Designing a minibinder against a DUF1579 protein

The target was the DUF1579 domain-containing protein from Alkalicoccus saliphilus.

Target sequence: MEESLMNSLDSGSAMERLEILEGIWDIEIVFPHPGTEKIHGETAFEWMKGGHFLIQKTKLKDPGAPESLIIIGFDADIALFKMHYFDSRGIDRLYNMTLDKNVWKQWRNNPGFHQRFKGEFNDTLDLIEGVWEKSADKDNWEHDFLLTFRKTSD

Starting binder sequence: MTREEQKEERLYELLREMYRLQRADDAANNKPGNDEISPGGAMMIIQFAWRKVEEAFDAGDPDIDVDALHEQFLEFMAQ

Computed backbone of the complex, before any changes:
Amino acid sequence: MEESLMNSLDSGSAMERLEILEGIWDIEIVFPHPGTEKIHGETAFEWMKGGHFLIQKTKLKDPGAPESLIIIGFDADIALFKMHYFDSRGIDRLYNMTLDKNVWKQWRNNPGFHQRFKGEFNDTLDLIEGVWEKSADKDNWEHDFLLTFRKTSD
Amino acid sequence: MTREEQKEERLYELLREMYRLQRADDAANNKPGNDEISPGGAMMIIQFAWRKVEEAFDAGDPDIDVDALHEQFLEFMAQ
């Protein structure tokens, strides 16, 4: 069986798993440091025509807070989603991602600065509770912030 | 230009310098995670700077010393 044909079929099946993300979510960010306030915003996931990429746009309500754009696709060569991240600070990043059994994981390993996210869906798929962490060495991790998504009405 | 727009414009000016000062401080202190500011760190800097912009405008004196502001942020984070 041709590996490239199998990879193509796996990619289409993989992208279907992201359907639970589609729509508009209210988001809340909580910092671990006392004296900080919660940040609120909105994330929207929508399909690019053709269904090969999912587009994630985030806006935060606080003045000066970044806006972001993410393009999510599947890399069949390594069997992972790739998230191409851009924000209003001029930062771009490339993250690896999985979404299995309603658990969203996203990570980036850059020497000296590693990031990871884990988000867990509730049973009705309208709440995601997530934690971002950071590490200098991939062995010792600390909280960066909590991120909660609550789906708005479709 | 509205008062709110003036505050936001001041905020963006301060943030460019605040991020530069923070990266320099991280590098000088050889902190884990290199000299990059994490997303959570950046958002806390924004929130802290915005509070100070609001206080300054409410007091009728929008002139903010960015070096002093950054030192205040470092003290806040050390709590």

All structures and binding outcomes here were predicted by computer, and none was measured.

1. The first candidate combined L11M and M43Q. The binder's L11, in helix 1, rested on target P63, while M43, in helix 2, sat among the target's I29, F31, I39 and F145. With the starting design as parent and baseline, the pair sharply lowered predicted affinity. M11 only grazed the target, and Q43 reached just F31 and I39 of that cluster. A polar amide probably suited this greasy patch poorly, though either substitution could have contributed.

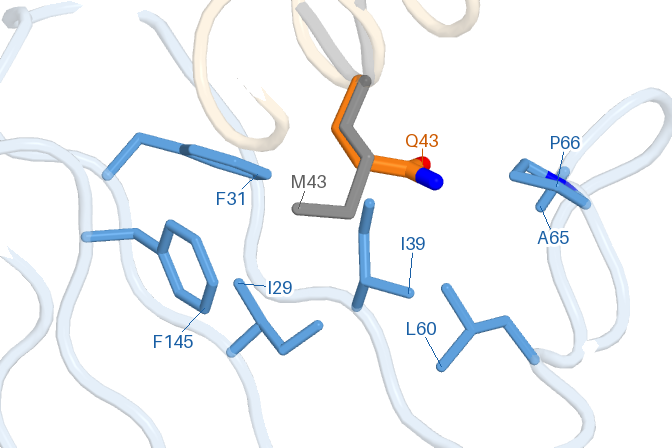
M43Q near target I29, F31, I39 and F145, with the old side chain gray, the new one orange and target residues blue. Here and below, any dashes link polar atoms that lie close in one sampled model; the text follows the consensus of the predictions, so the two can differ.

2. Next came N34S, P39D and M43E. Binder loop residue N34 had no stable partner, P39 in helix 2 touched target F145, and M43 occupied the hydrophobic patch. The set was predicted to be affinity-reducing and was dropped. S34 met target G112 and F113, and D39 formed salt bridges with target R89 and R93. E43, however, covered less of the patch and put a negative charge near the target's D62, a likely source of repulsion.

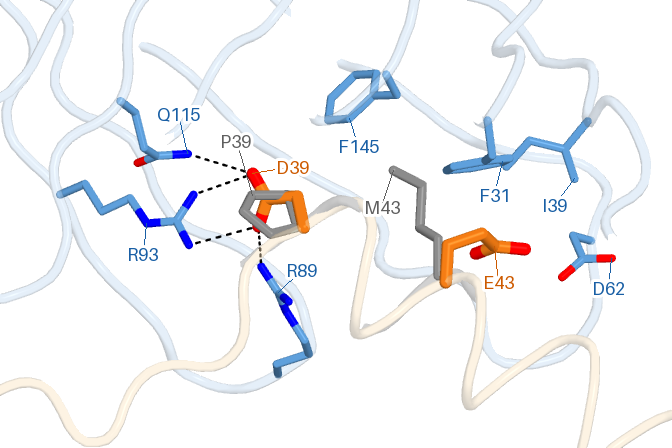
M43E and P39D with target F31, I39, D62, R89 and R93.

3. This candidate made only N34S and P39D, again replacing the unengaged asparagine and the proline beside target F145. The prediction flagged affinity as up, and this became the parent. S34 brushed target G112, while D39 kept the F145 contact, paired with target R89 and R93, and hydrogen-bonded to target Q115. Charge pairing plausibly helped, although the substitutions were not separated. Candidate 2 differed only by M43E, which pinned its loss on that glutamate.

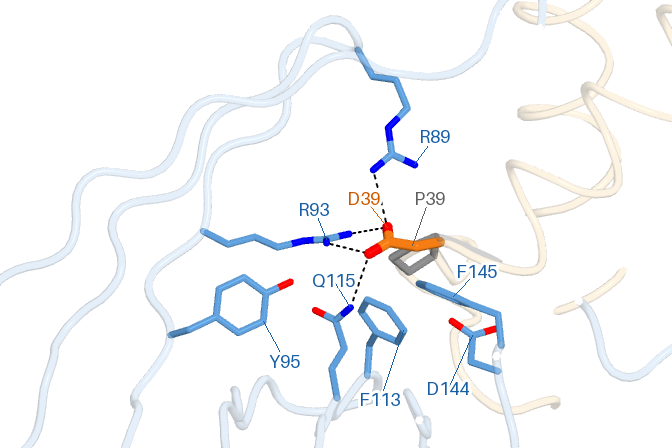
P39D with target R89, R93, Q115 and F145.

4. Q47E came with Q79R. In helix 2, the binder's Q47 lay against target T36 and E37 and hydrogen-bonded to the E37 backbone, while its terminal Q79 skimmed target H33. Relative to the parent, the pair lowered modelled affinity and was discarded. R79 remained peripheral, but E47 faced the target's acidic E37 and D62. Trading a hydrogen-bond donor for a repelling charge was the likelier cause.

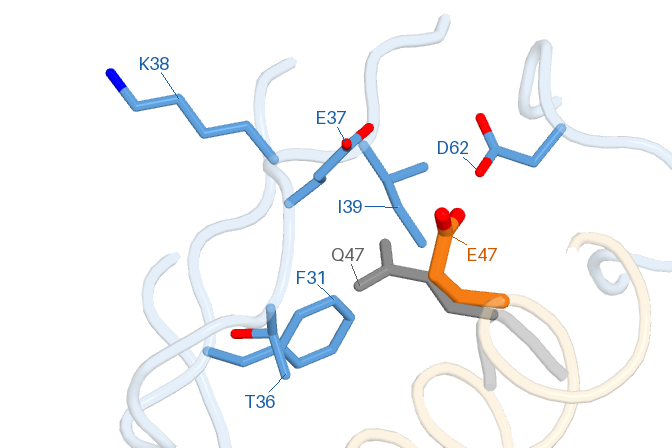
Q47E with target T36, E37 and D62.

5. G40R, M43Y and Q47W all fell in helix 2. The backbone of G40 bonded to target D144, M43 filled the hydrophobic patch, and Q47 held the backbone of target E37. The combination was computed to be strongly affinity-reducing, so the parent stayed. No reliable bound arrangement emerged. The larger side chains may have crowded this face of the helix, but there were no contacts to confirm it.

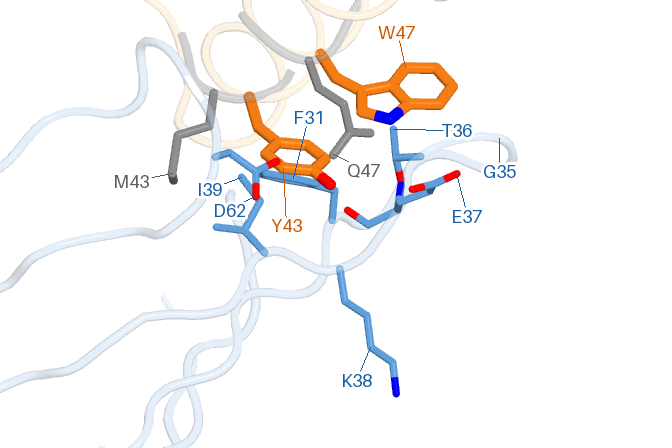
M43Y and Q47W, laid onto the parent's pose, with target F31, T36, E37 and I39.

6. The next substitutions were R10L, D25Y and P32Q. The binder's R10 and D25, in helix 1, made no lasting contact, and its loop residue P32 only grazed target G112. Predicted affinity went up, and all three were carried forward. Q32 settled against target G112 and A136, while binder E36 gained a hydrogen bond to target N110 and lost its salt bridge to target R93. Removing proline may have let the loop fit better, though L10 and Y25, still unengaged, could have acted indirectly.

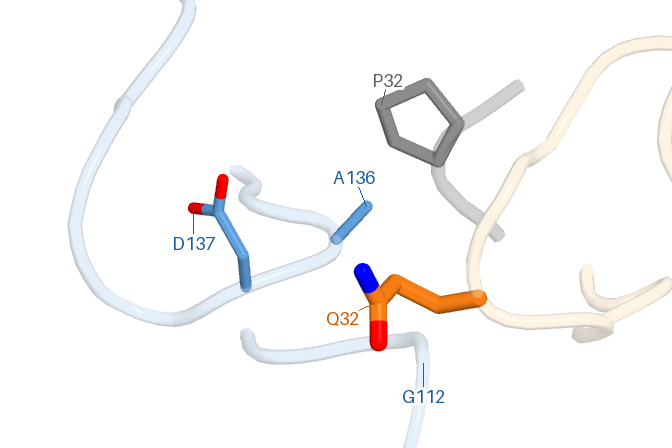
P32Q with target G112, A136 and D137, the old binder laid onto the new pose.

7. This candidate carried E36V, G40V and M43K. From the binder's loop, E36 paired with target R108 and contacted target N110 and F113; G40 and M43 still met target D144 and the hydrophobic patch, respectively. Against the parent, the set greatly lowered expected affinity and was rejected. The binder could not be placed with confidence. A lost salt bridge, crowding where glycine had been and a buried lysine were all plausible causes.

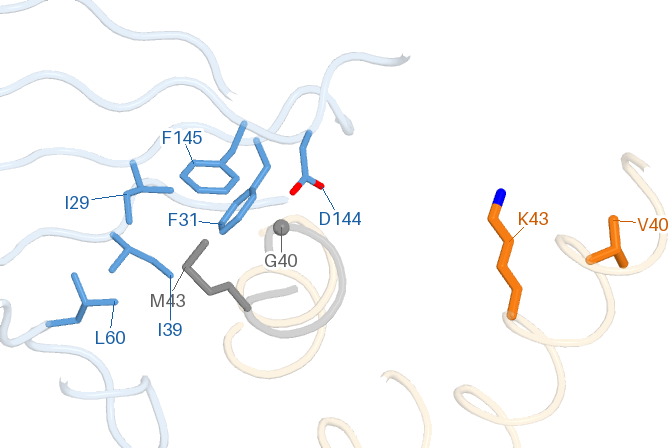
M43K and G40V, laid onto the parent's pose, with target F31, I39, D144 and F145.

8. E36R, M43L and F76Y followed. Besides the glutamate paired with target R108 and the methionine in the patch, they replaced a helix 3 residue lying on target H33, G35 and T36. The prediction classed them as affinity-reducing, and none was kept. R36 retained target F113 but lost the polar links, L43 no longer reached target F145, and Y76 bonded to the backbone of target G35 and T36. Charge reversal and leucine's shorter reach may both have hurt.

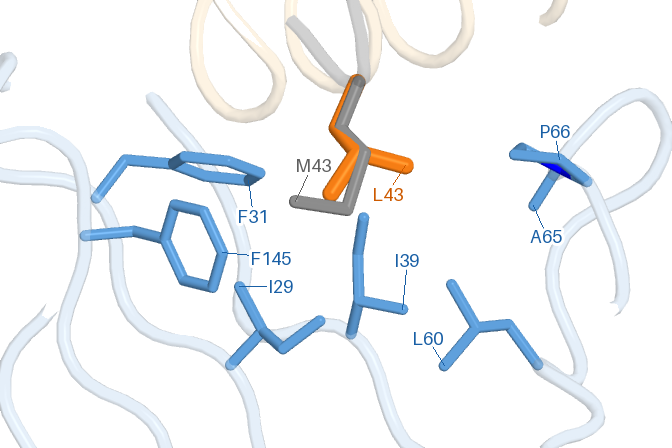
M43L with target I29, F31, I39 and F145.

9. S34M and I46V changed a loop serine touching target G112 and a helix 2 isoleucine resting on target G64 and A65. Computed affinity read about flat, and the parent stood. M34 shifted to target F113, S135 and A136, and V46 kept the isoleucine's partners. Binder Q32 and E36 lost their contacts with target A136 and N110, respectively, so the loop may simply have traded interactions.

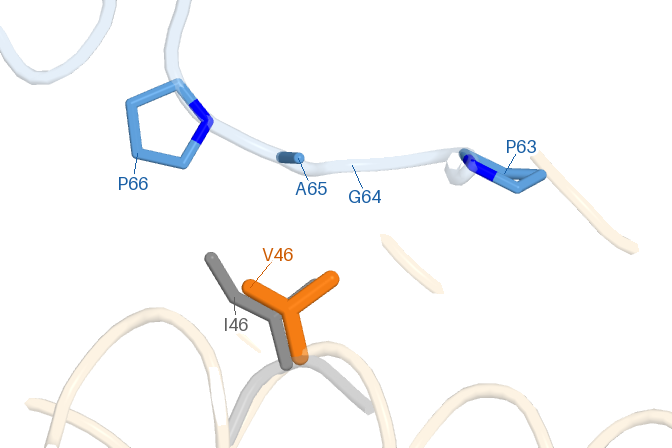
I46V with target P63, G64, A65 and P66.

10. Then came Y12T, S38D and W50Y. The binder's Y12 and W50 leaned on target G64 and P63, respectively. Its S38, just before helix 2, nestled against target F113 and hydrogen-bonded to target K134 and D144. Compared with the parent, which was retained, predicted affinity fell steeply, and no dependable complex emerged. Aspartate might have been repelled by target D144, though the smaller residues at binder positions 12 and 50 could also have weakened packing.

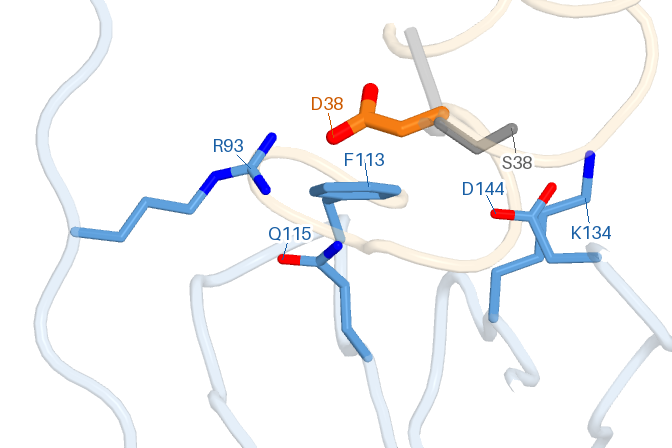
S38D, laid onto the parent's pose, with target F113, K134 and D144.

11. This candidate joined Q32K, D39P and I46A. Q32 touched target G112 and A136, D39 bridged target R89 and R93, and I46 covered target G64 and A65. The set was modelled as roughly affinity-neutral and was not adopted. P39 gave up the salt bridges and A46 kept only target G64, but K32 added target D137. Binder L15, Y19 and E36 also gained target G64, R89 and R93, respectively. Those gains may have offset the losses; the aspartate was evidently dispensable in this setting.

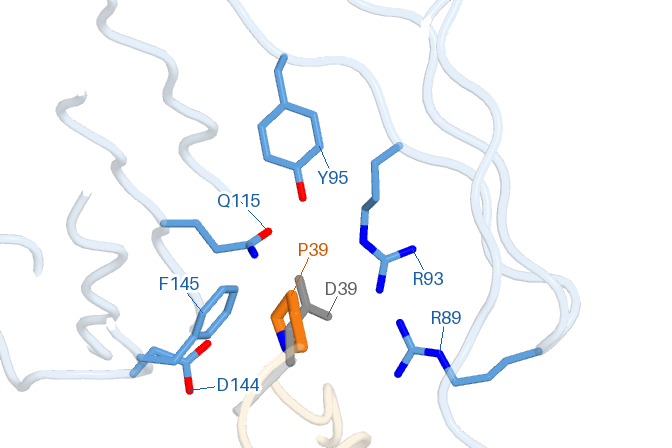
D39P with target R89, R93, Q115 and F145.

12. S38N, A42S and F76Y came next. S38 bonded to target K134 and D144, A42 in helix 2 lightly met target R89, and F76 lay on the target loop around H33. The prediction flagged affinity as far down, leaving the parent in place. Without a trustworthy structure the cause stayed uncertain, but asparagine, although polar, may have been too large for the serine's site.

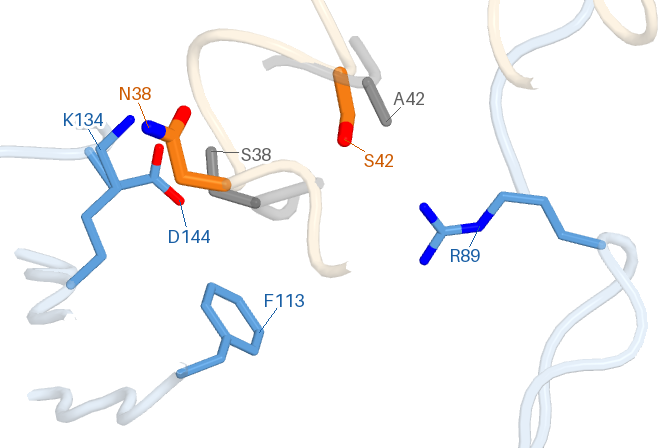
S38N and A42S, laid onto the parent's pose, with target R89, F113, K134 and D144.

13. S38R and M77F replaced the same serine, beside target F113, K134 and D144, and a helix 3 methionine touching target H33. With the parent as baseline, they greatly reduced computed affinity and were set aside. No convincing binding geometry was found. Arginine could in principle have paired with target D144, so bulk or repulsion from target K134 seemed more plausible problems, with F77's share unknown.

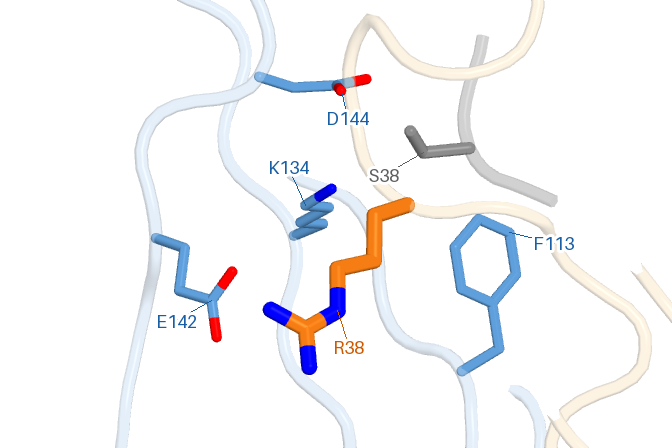
S38R, laid onto the parent's pose, with target F113, K134, E142 and D144.

14. This candidate made Y19F, D26I and I46A. In helix 1, Y19 skimmed target R89 and D26 had no regular partner, while I46 in helix 2 lay over target G64 and A65. The set was predicted to be affinity-enhancing and became the parent. F19 and binder A42 now pressed on target R89, A46 and binder L15 met target G64, and I26 stayed unengaged. Binder D39 lost its bond to target Q115 and neared the target's acidic D87. The helices may have seated more snugly, but no single substitution could be credited, and I46A had also appeared in a neutral candidate.

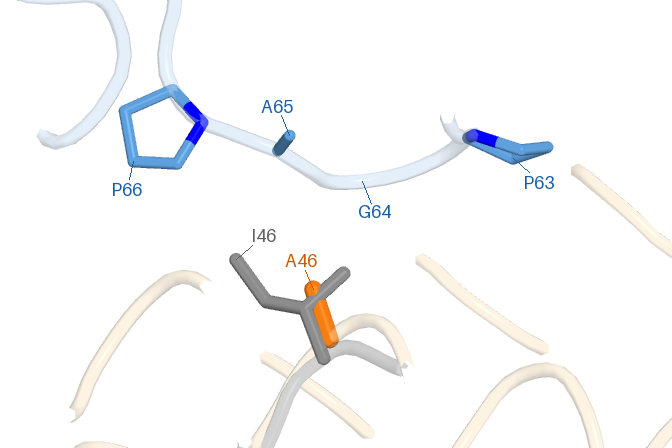
I46A with target P63, G64, A65 and P66.

15. E36F and Q47N altered the binder's salt bridge to target R108 and its hydrogen bond to the backbone of target E37. Modelled affinity went down, and the parent was kept. F36 rested on target G112 and F113, N47 bonded to target E37 and D62, and binder N30 and Q32 lost their hold on target G112. The new contacts apparently did not repay the lost charge pair and loop contacts.

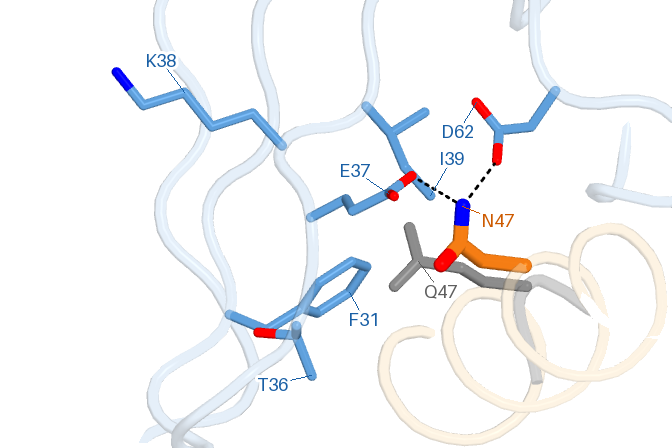
Q47N with target T36, E37 and D62.

16. F19Q and S38M replaced the ring lying on target R89 and the serine that touched target F113 and bonded to target D144. Relative to the parent, they sharply lowered expected affinity and were not retained. The complex was too uncertain to interpret. Methionine lacked the hydroxyl and, like every replacement tried for S38, was larger, which suggested a tight site, though each had come with other substitutions.

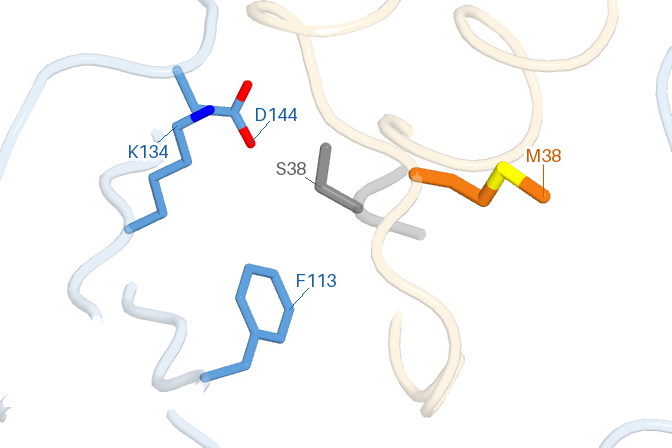
S38M with target F113, K134 and D144.

17. L15E was paired with Q47L. In helix 1, L15 touched target G64, while Q47 still held the backbone of target E37. The pair was computed to be strongly affinity-reducing, and the parent remained. E15 scarcely reached target G64. L47 lay against target E37, I39 and D62 without the hydrogen bond, and binder R51 lost its bond to the backbone of target G35. Weaker packing and the missing backbone bonds probably shared the blame.

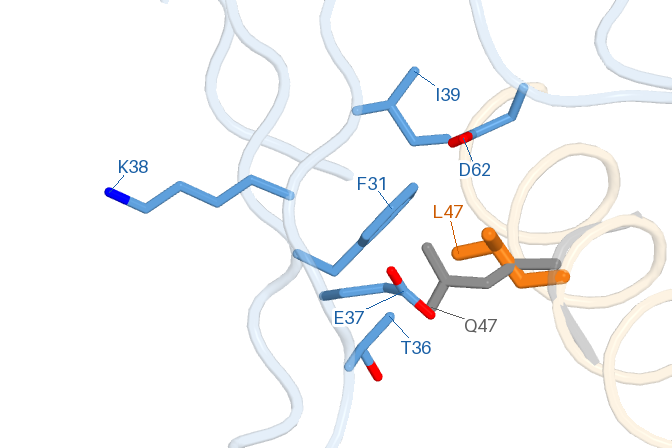
Q47L with target E37, I39 and D62.

The best design overall was candidate 14, carrying R10L, Y19F, D25Y, D26I, P32Q, N34S, P39D and I46A. Its interface was modelled with confidence, and its predicted binding was far better than that of the starting design.

Final binder sequence: MTREEQKEELLYELLREMFRLQRAYIAANNKQGSDEISDGGAMMIAQFAWRKVEEAFDAGDPDIDVDALHEQFLEFMAQ

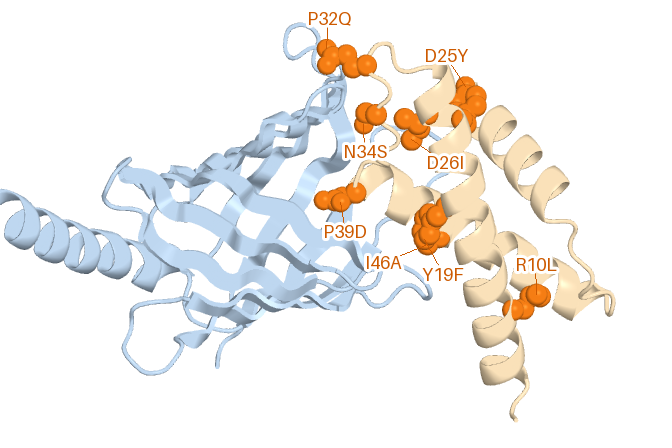
The whole final complex, with the target pale blue, the binder pale orange and side chains that differ from the start as orange spheres.

So what did this target want from a binder? In helix 2, the predictions favored a long, flexible, nonpolar side chain at position 43, where methionine reached target I29, F31, I39, L60 and F145. They also favored small residues facing target D144, namely S38 and G40, and the neutral amide of Q47 reaching the backbone of target E37.

Around that center, they favored acids facing the target's arginines, with binder E36 at R108 and, less strictly, binder D39 at R89 and R93. The binder's hydrophobic L11, Y12, L15 and W50 covered target P63 and G64, its F19 lay on target R89, and its F76 and M77 held target H33. Binder positions 32, 34 and 46 accepted several side chains.

The predictions disfavored candidates with a polar or charged residue at binder position 43, anything larger at 38 or 40, loss of the acid at 36, or an acid or any other tested replacement at 47. Only M43E was isolated by a direct comparison, so the other preferences remained inferences from substitutions made together.